# A nanobody against an HTH LytTR-type domain

Our starting design was a 115-residue nanobody, set against an HTH LytTR-type domain-containing protein from Paenibacillus.

The target: MQLSVTRDVEGKSGFCSVSIDDIVFIEFDRILNRLYVHTIDNIYYTMGTLKYFVEGLNGCGYDFRLVDRNNAVHLLKIKRLDQKHKIAYFEEEISKKSKRCTIAYRNFDEVVTILEKLNQPVVIA

The starting nanobody: QVQLVESGGGLVQAGGSLRLSCAASGFTFDERSIAWYRQAPGKEREWVAAISRDGGYTKYADSVKGRFTISRDNAKNTVYLQMNSLKPEDTAVYYCYVDLPYEYWGQGTQVTVSA

Predicted starting complex, target first:
Amino acid sequence: MQLSVTRDVEGKSGFCSVSIDDIVFIEFDRILNRLYVHTIDNIYYTMGTLKYFVEGLNGCGYDFRLVDRNNAVHLLKIKRLDQKHKIAYFEEEISKKSKRCTIAYRNFDEVVTILEKLNQPVVIA
Amino acid sequence: QVQLVESGGGLVQAGGSLRLSCAASGFTFDERSIAWYRQAPGKEREWVAAISRDGGYTKYADSVKGRFTISRDNAKNTVYLQMNSLKPEDTAVYYCYVDLPYEYWGQGTQVTVSA
């Protein structure tokens, strides 16, 4: 299933498609009033609210979850959790370039519990 | 820890220019949009300008359009506000701002524009 997005904040590059299976998390930029659609290697842009997108994507059978004020994570894409800094990563081996999604401190344990119930293999460091 | 440190404020005559800097640390700077706000005495803090993470998109309040320019240098973890054609009504404390899981503000830098 595909999502229509742009390659730039203003949309001047035109619309392109991203596979929902490639999306690792969605970020809301409150300063610019934009949704950022994150894949492992790229960022794309659209408009709307995190709640709207989480409801719509989960209505299509995906597992996205609001994890802090500005982030919704694709649960089955999480491969590593940083317990100290409350960060989700989407690769087992991380680098300076790796995508990272912050999780509110009050939500972190719930995320761990949900991933256990889903039998998602996650490195917790 | 997250820190934003503004500098470059001062006293300037109307029509003059100042360049503000905001040095950032404690977060991944090139992954965040940054904004400038200002607060005049007895007034609420108001938004002035914003810049995208790569610097490719900028926004300005109507009151400063054409006079102020926001920019960033991601290699130096610094955001700038170039203020030209300054007016007495630009007198305020100027704050740098980032929105992570929480809102973070700098300590502010005073800009005073005399007639």

All the structures were predicted, and effects on binding were judged from those models rather than measured. Numbering runs sequentially along each chain, without an antibody scheme.

The nanobody sat around a target loop carrying R30, I31 and L32. From CDR1, S33 hydrogen-bonded to the target's D29 and Y36, while R32 shared the target's E27 with R53 of CDR2. The binder's A35 and Y97 rested against I31, and its Y57 against V9, E10 and L32. From CDR3, D99 formed salt bridges with the target's R30 and R69, and E103 with R69.

## 1. Y to E at position 102

We began in CDR3, with Y to E at position 102, and for this mutant we expected stronger binding than for the starting design. Neither side chain held a steady contact with the target, so the contacts did not explain the gain. The mutant became the current lead.

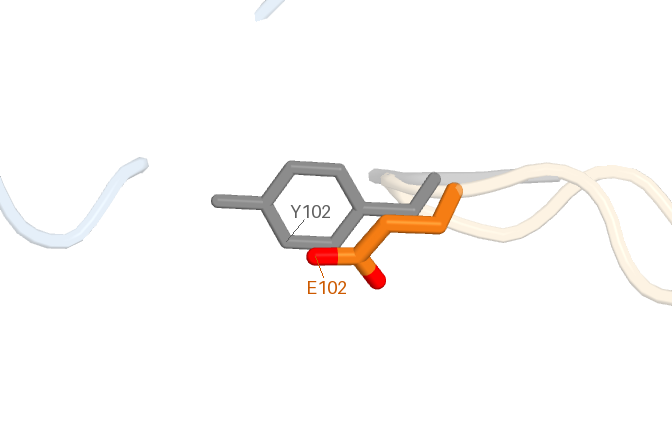
Y to E at binder position 102, with no target residue near enough to draw; close-ups show old side chains in gray, new ones in orange and target residues in blue. Dashes in these pictures mark polar contacts in a single prediction; the description keeps to bonds found in a majority of the models.

## 2. Y to F at position 97

Y to F at position 97, modelled against the target, gave about the same affinity as the current lead. Both CDR3 rings leaned on the target's I31, which suggested that this nonpolar contact did not need the hydroxyl. We kept tyrosine.

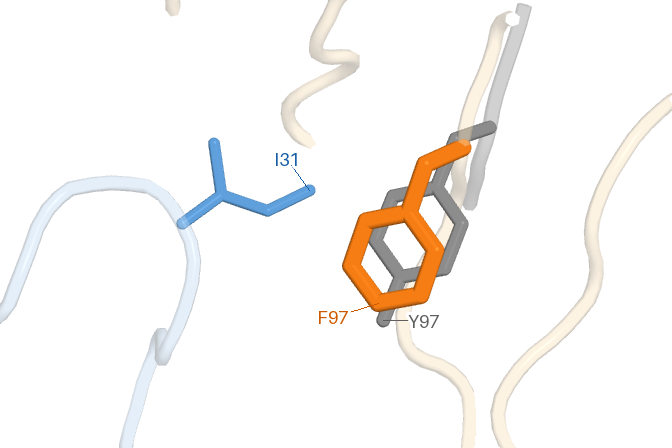
Y to F at binder position 97, with target I31.

## 3. S to A at position 33

With S to A at position 33, the nanobody was predicted to be a far inferior binder. Alanine still touched the target's I31 and L32, but it had no hydroxyl for the hydrogen bonds to D29 and Y36. Nonpolar contact alone was apparently not enough at this CDR1 site, and serine stayed.

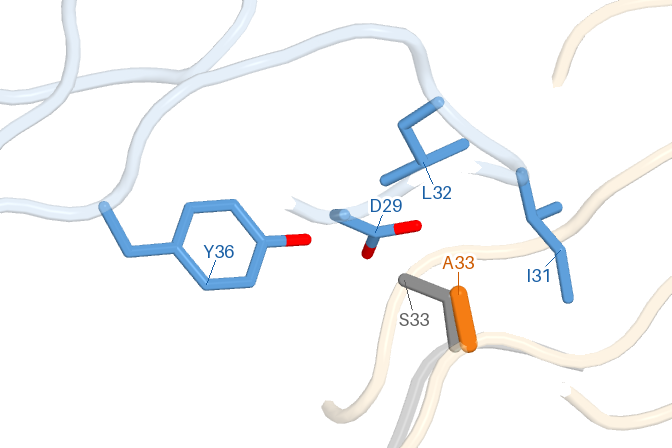
S to A at binder position 33, with target D29, I31, L32 and Y36.

## 4. R to V at position 53

Given R to V at position 53, the nanobody was expected to bind much less strongly. Arginine had reached out from CDR2 to pair with the target's E27 and lie along Y36. Valine, short and uncharged, made no lasting contact, which probably accounted for the drop.

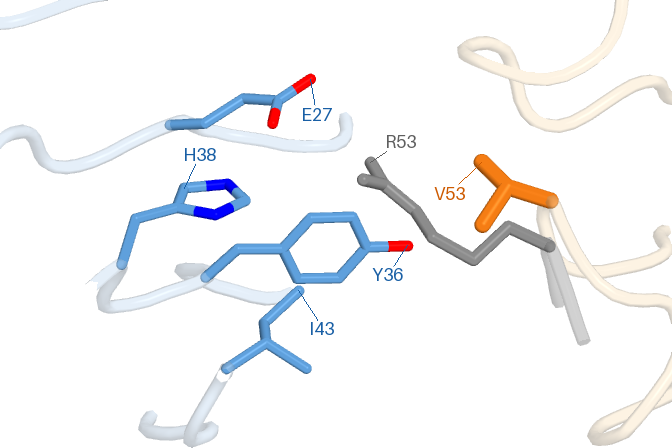
R to V at binder position 53, with target E27, Y36, H38 and I43.

## 5. P to N at position 101

For P to N at position 101, we expected tighter binding than the current lead's. Proline had only grazed the target's D68, R69 and T102. Asparagine settled against D68 and R69, hydrogen-bonding to D68, T102 and the backbone of R69 and N70. Elsewhere in CDR3, E103 regained the salt bridge to R69 seen at the start, while L100 lost a backbone hydrogen bond to N70.

An amide both donates and accepts hydrogen bonds, which likely suited this polar patch. We carried N101 forward alongside E102.

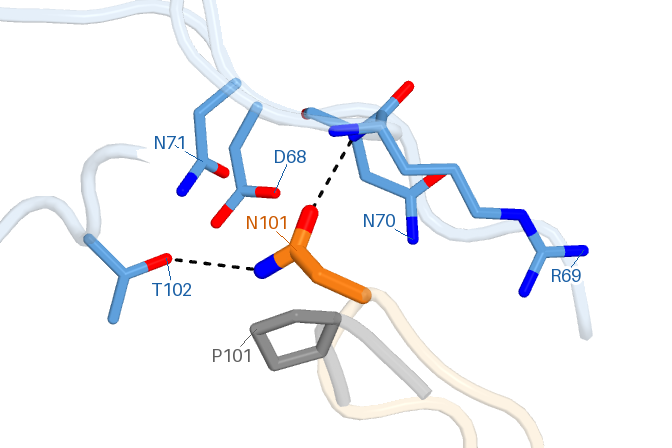
P to N at binder position 101, with target D68, R69, N70, N71 and T102.

## 6. S to Q at position 52

S to Q at position 52 brought no real change in computed affinity. The CDR2 serine had just brushed the target's V9 and L32, whereas glutamine pressed against them and hydrogen-bonded to Y45. The binder's E31 also found a salt bridge with the target's R100. Notice that added contacts did not guarantee a predicted gain. We kept serine.

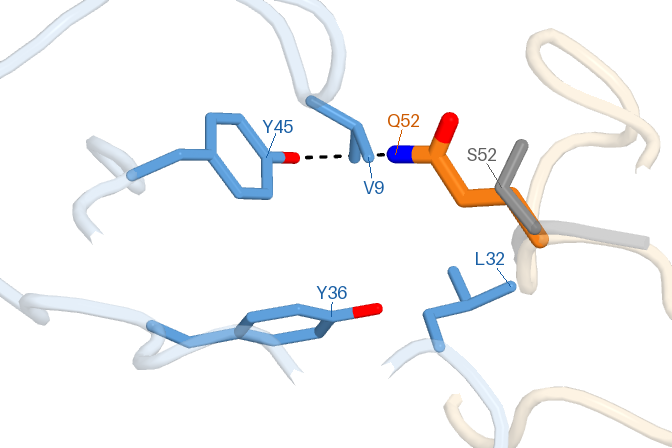
S to Q at binder position 52, with target V9, L32, Y36 and Y45.

## 7. S to P at position 33

With S to P at position 33, the models gave us a much poorer binder. Proline lay against the target's D29, I31 and L32 without serine's hydrogen bonds, and the binder's R53 lost its hold on E27 and Y36. As with alanine, the missing hydroxyl was a likely cause, and the rigid ring may also have disturbed its surroundings.

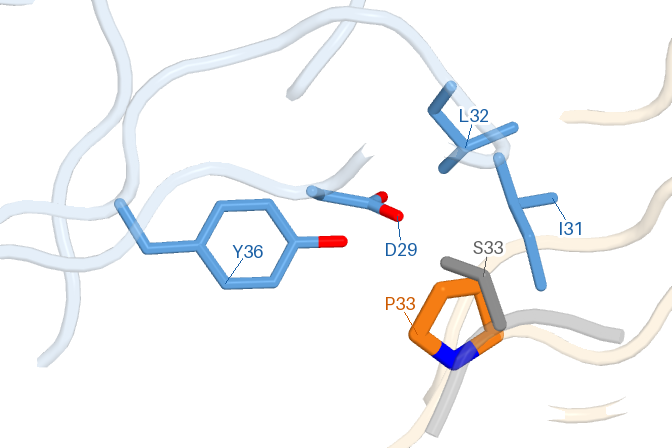
S to P at binder position 33, with target D29, I31, L32 and Y36.

## 8. D to E at position 99

After D to E at position 99, the nanobody was predicted to bind less strongly. Glutamate kept the salt bridges to the target's R30 and R69 and the hydrogen bond to N70, and added close contact with R30. But the binder's N101 drew away from D68, R69 and the N70 backbone. The extra methylene seemed to unsettle CDR3, so aspartate stayed.

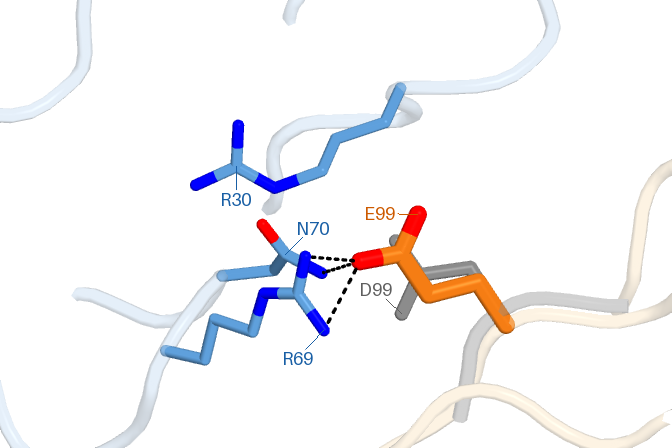
D to E at binder position 99, with target R30, R69 and N70.

## 9. N to S at position 101

For N to S at position 101, we expected binding weaker than the current lead's. Of asparagine's contacts, serine kept only the hydrogen bond to the target's D68. The binder's L100 recovered its backbone bond to N70, and E103 nestled against R69, but these apparently did not compensate. Serine was probably too short to span the patch.

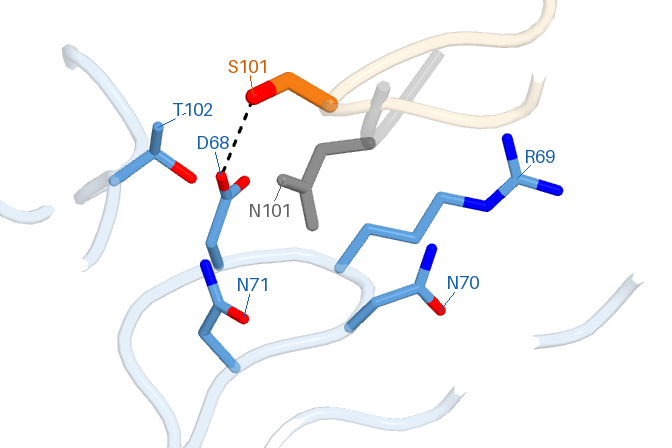
N to S at binder position 101, with target D68, R69, N70, N71 and T102.

## 10. D to T at position 99

D to T at position 99 came with a large loss in predicted affinity. Threonine touched the target's R30 and still hydrogen-bonded to N70, but the salt bridges were gone. The binder's N101 also lost contacts with R69, the N70 backbone and T102, although L100 regained its bond to N70. A neutral side chain seemed a poor match for the arginines.

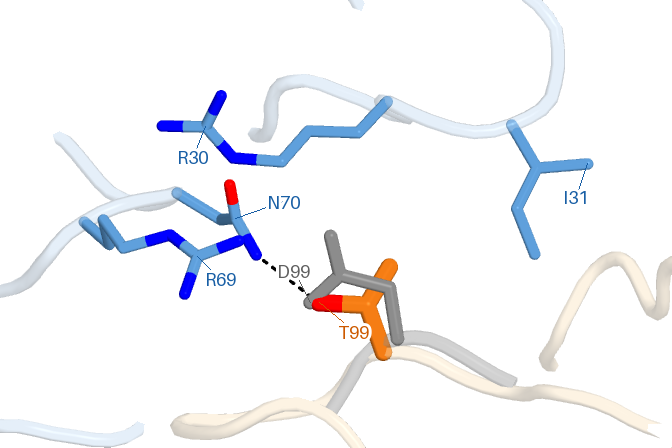
D to T at binder position 99, with target R30, I31, R69 and N70.

## 11. R to I at position 53

With R to I at position 53, the nanobody was modelled as an inferior binder. Isoleucine still reached the target's Y36 but could not pair with E27, and the binder's S33 lost its hydrogen bond to Y36. The predicted penalty was smaller than valine's, perhaps because some contact with the ring survived.

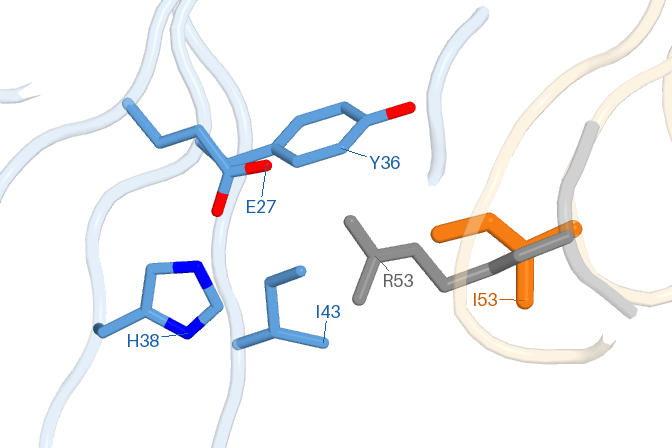
R to I at binder position 53, with target E27, Y36, H38 and I43.

## 12. Y to P at position 57

Carrying Y to P at position 57, the nanobody was expected to hold the target less tightly. Proline kept CDR2 in touch with the target's V9 and E10 but fell short of L32. The binder's K59 gained a hydrogen bond to the L32 backbone while coming close to the target's R34, another positive charge. Either the lost ring or that repulsion could have contributed.

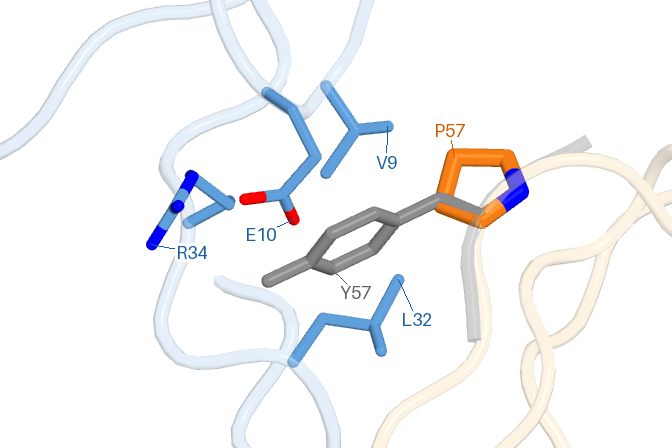
Y to P at binder position 57, with target V9, E10, L32 and R34.

## 13. A to F at position 50

For A to F at position 50, we expected far weaker binding than the current lead's. The CDR2 alanine had scarcely met the target's I31 and L32, and phenylalanine made full contact with them. Yet the binder's S33 lost its hydrogen bond to Y36, and E103 its salt bridge to R69. The ring was plausibly too bulky and shifted the whole fit.

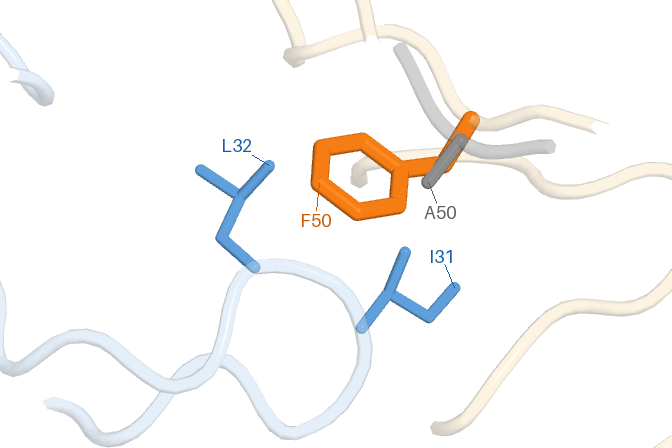
A to F at binder position 50, with target I31 and L32.

## 14. E to D at position 103

E to D at position 103 yielded a gain in predicted affinity. Glutamate had paired with the target's R69 alone, while aspartate engaged R30 as well. The shorter side chain presumably placed the same charge better between the arginines. D103 joined N101 and E102 in the current lead.

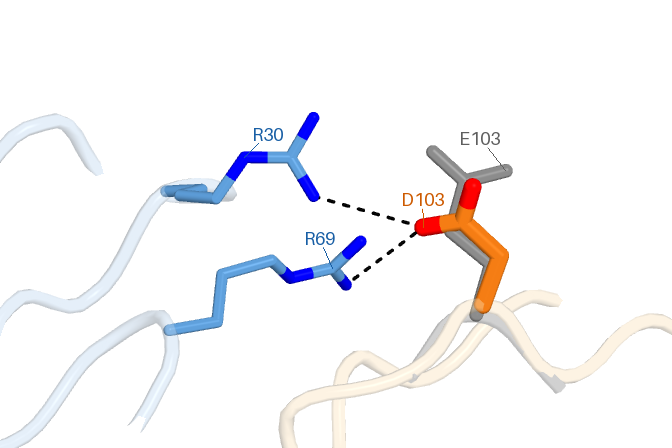
E to D at binder position 103, with target R30 and R69.

## 15. D to E at position 99

With D to E at position 99, now alongside D103, the prediction was again an inferior binder. Glutamate preserved aspartate's polar contacts and lay against the target's R30 and R69, but the binder's N101 lost contacts with D68, the N70 backbone and T102. Once more, the longer acid appeared to come at its neighbor's expense.

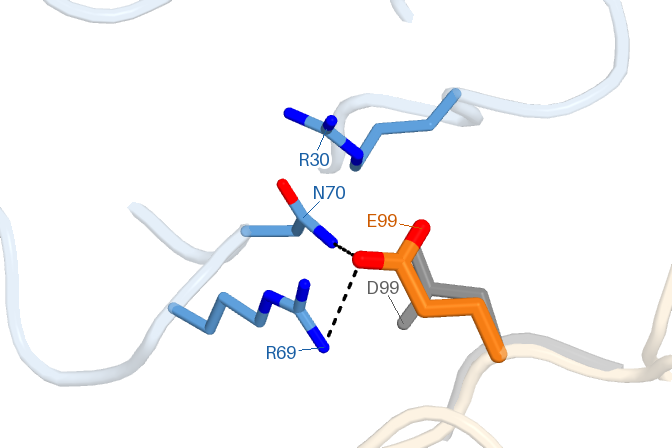
D to E at binder position 99, with target R30, R69 and N70.

## 16. N to H at position 101

Given N to H at position 101, the nanobody was computed to bind less strongly. Histidine only skimmed the target's D68 and R69, and the hydrogen bonds to R69, N70 and T102 disappeared. The binder's D99 gained close contact with R30, and L100 a backbone bond to N70. Though polar, the ring probably could not fit where the amide had.

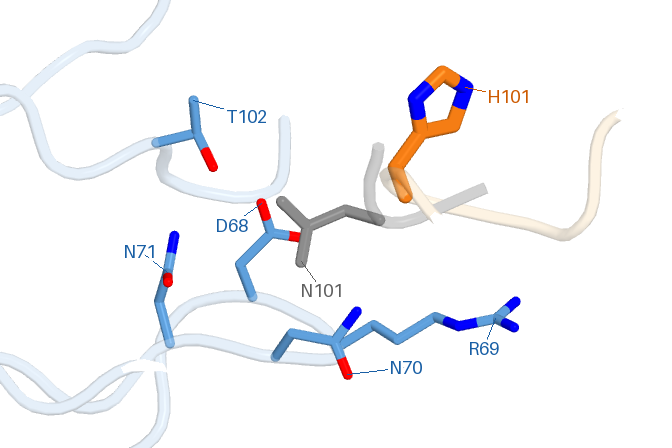
N to H at binder position 101, with target D68, R69, N70, N71 and T102.

## 17. D to S at position 99

For D to S at position 99, we expected binding to fall below the current lead's. Serine touched the target's R30 and hydrogen-bonded to R69, without salt bridges. The binder's L100 gained backbone bonds to R69 and N70, and E102 to R69, while N101 lost contacts with D68, N70 and T102. Those new bonds may have softened the loss relative to threonine, but aspartate stayed.

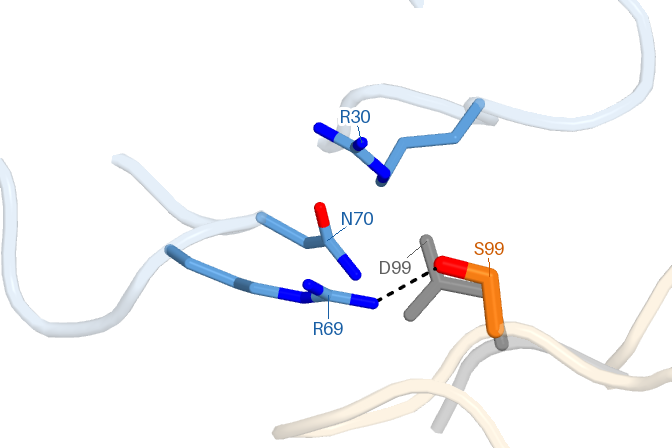
D to S at binder position 99, with target R30, R69 and N70.

## What this target wants

The best design overall was mutant 14, predicted to bind far better than the start, with a confidently modelled interface. It carried three CDR3 replacements: P to N at position 101, Y to E at position 102 and E to D at position 103.

Its sequence: QVQLVESGGGLVQAGGSLRLSCAASGFTFDERSIAWYRQAPGKEREWVAAISRDGGYTKYADSVKGRFTISRDNAKNTVYLQMNSLKPEDTAVYYCYVDLNEDYWGQGTQVTVSA

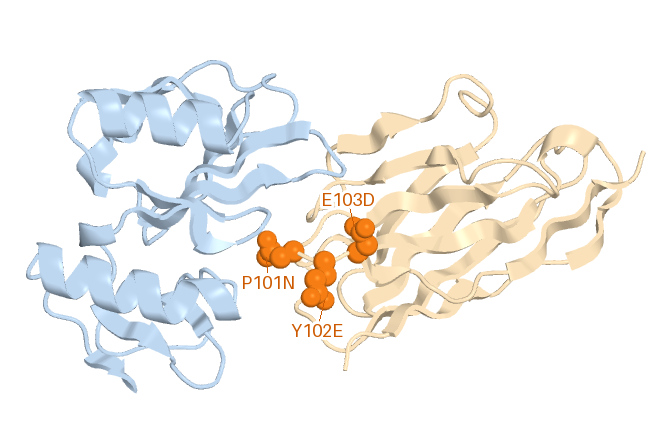
The final complex, with the target in pale blue, the binder in pale orange and side chains that differ from the start as orange spheres.

The predictions favored short acids at binder positions 99 and 103, facing the target's R30 and R69, and an amide at 101 for the patch around D68, N70 and T102. They also preferred glutamate to tyrosine at 102, for no evident reason.

Elsewhere they favored serine's hydroxyl at 33 for the target's D29 and Y36, and arginine at 53 for E27 and Y36. Aromatic rings suited binder positions 57 and 97, beside L32 and I31 respectively, and Y97 also hydrogen-bonded to R30 in the final model. The binder's R32 and A35 contributed contacts but were never varied.

The models argued against bulk at 50, proline at 57, nonpolar residues at 33 or 53, serine or histidine at 101, and a longer or neutral side chain at 99. Above all, they favored side chains that reached their partners without costing their neighbors a hydrogen bond or salt bridge.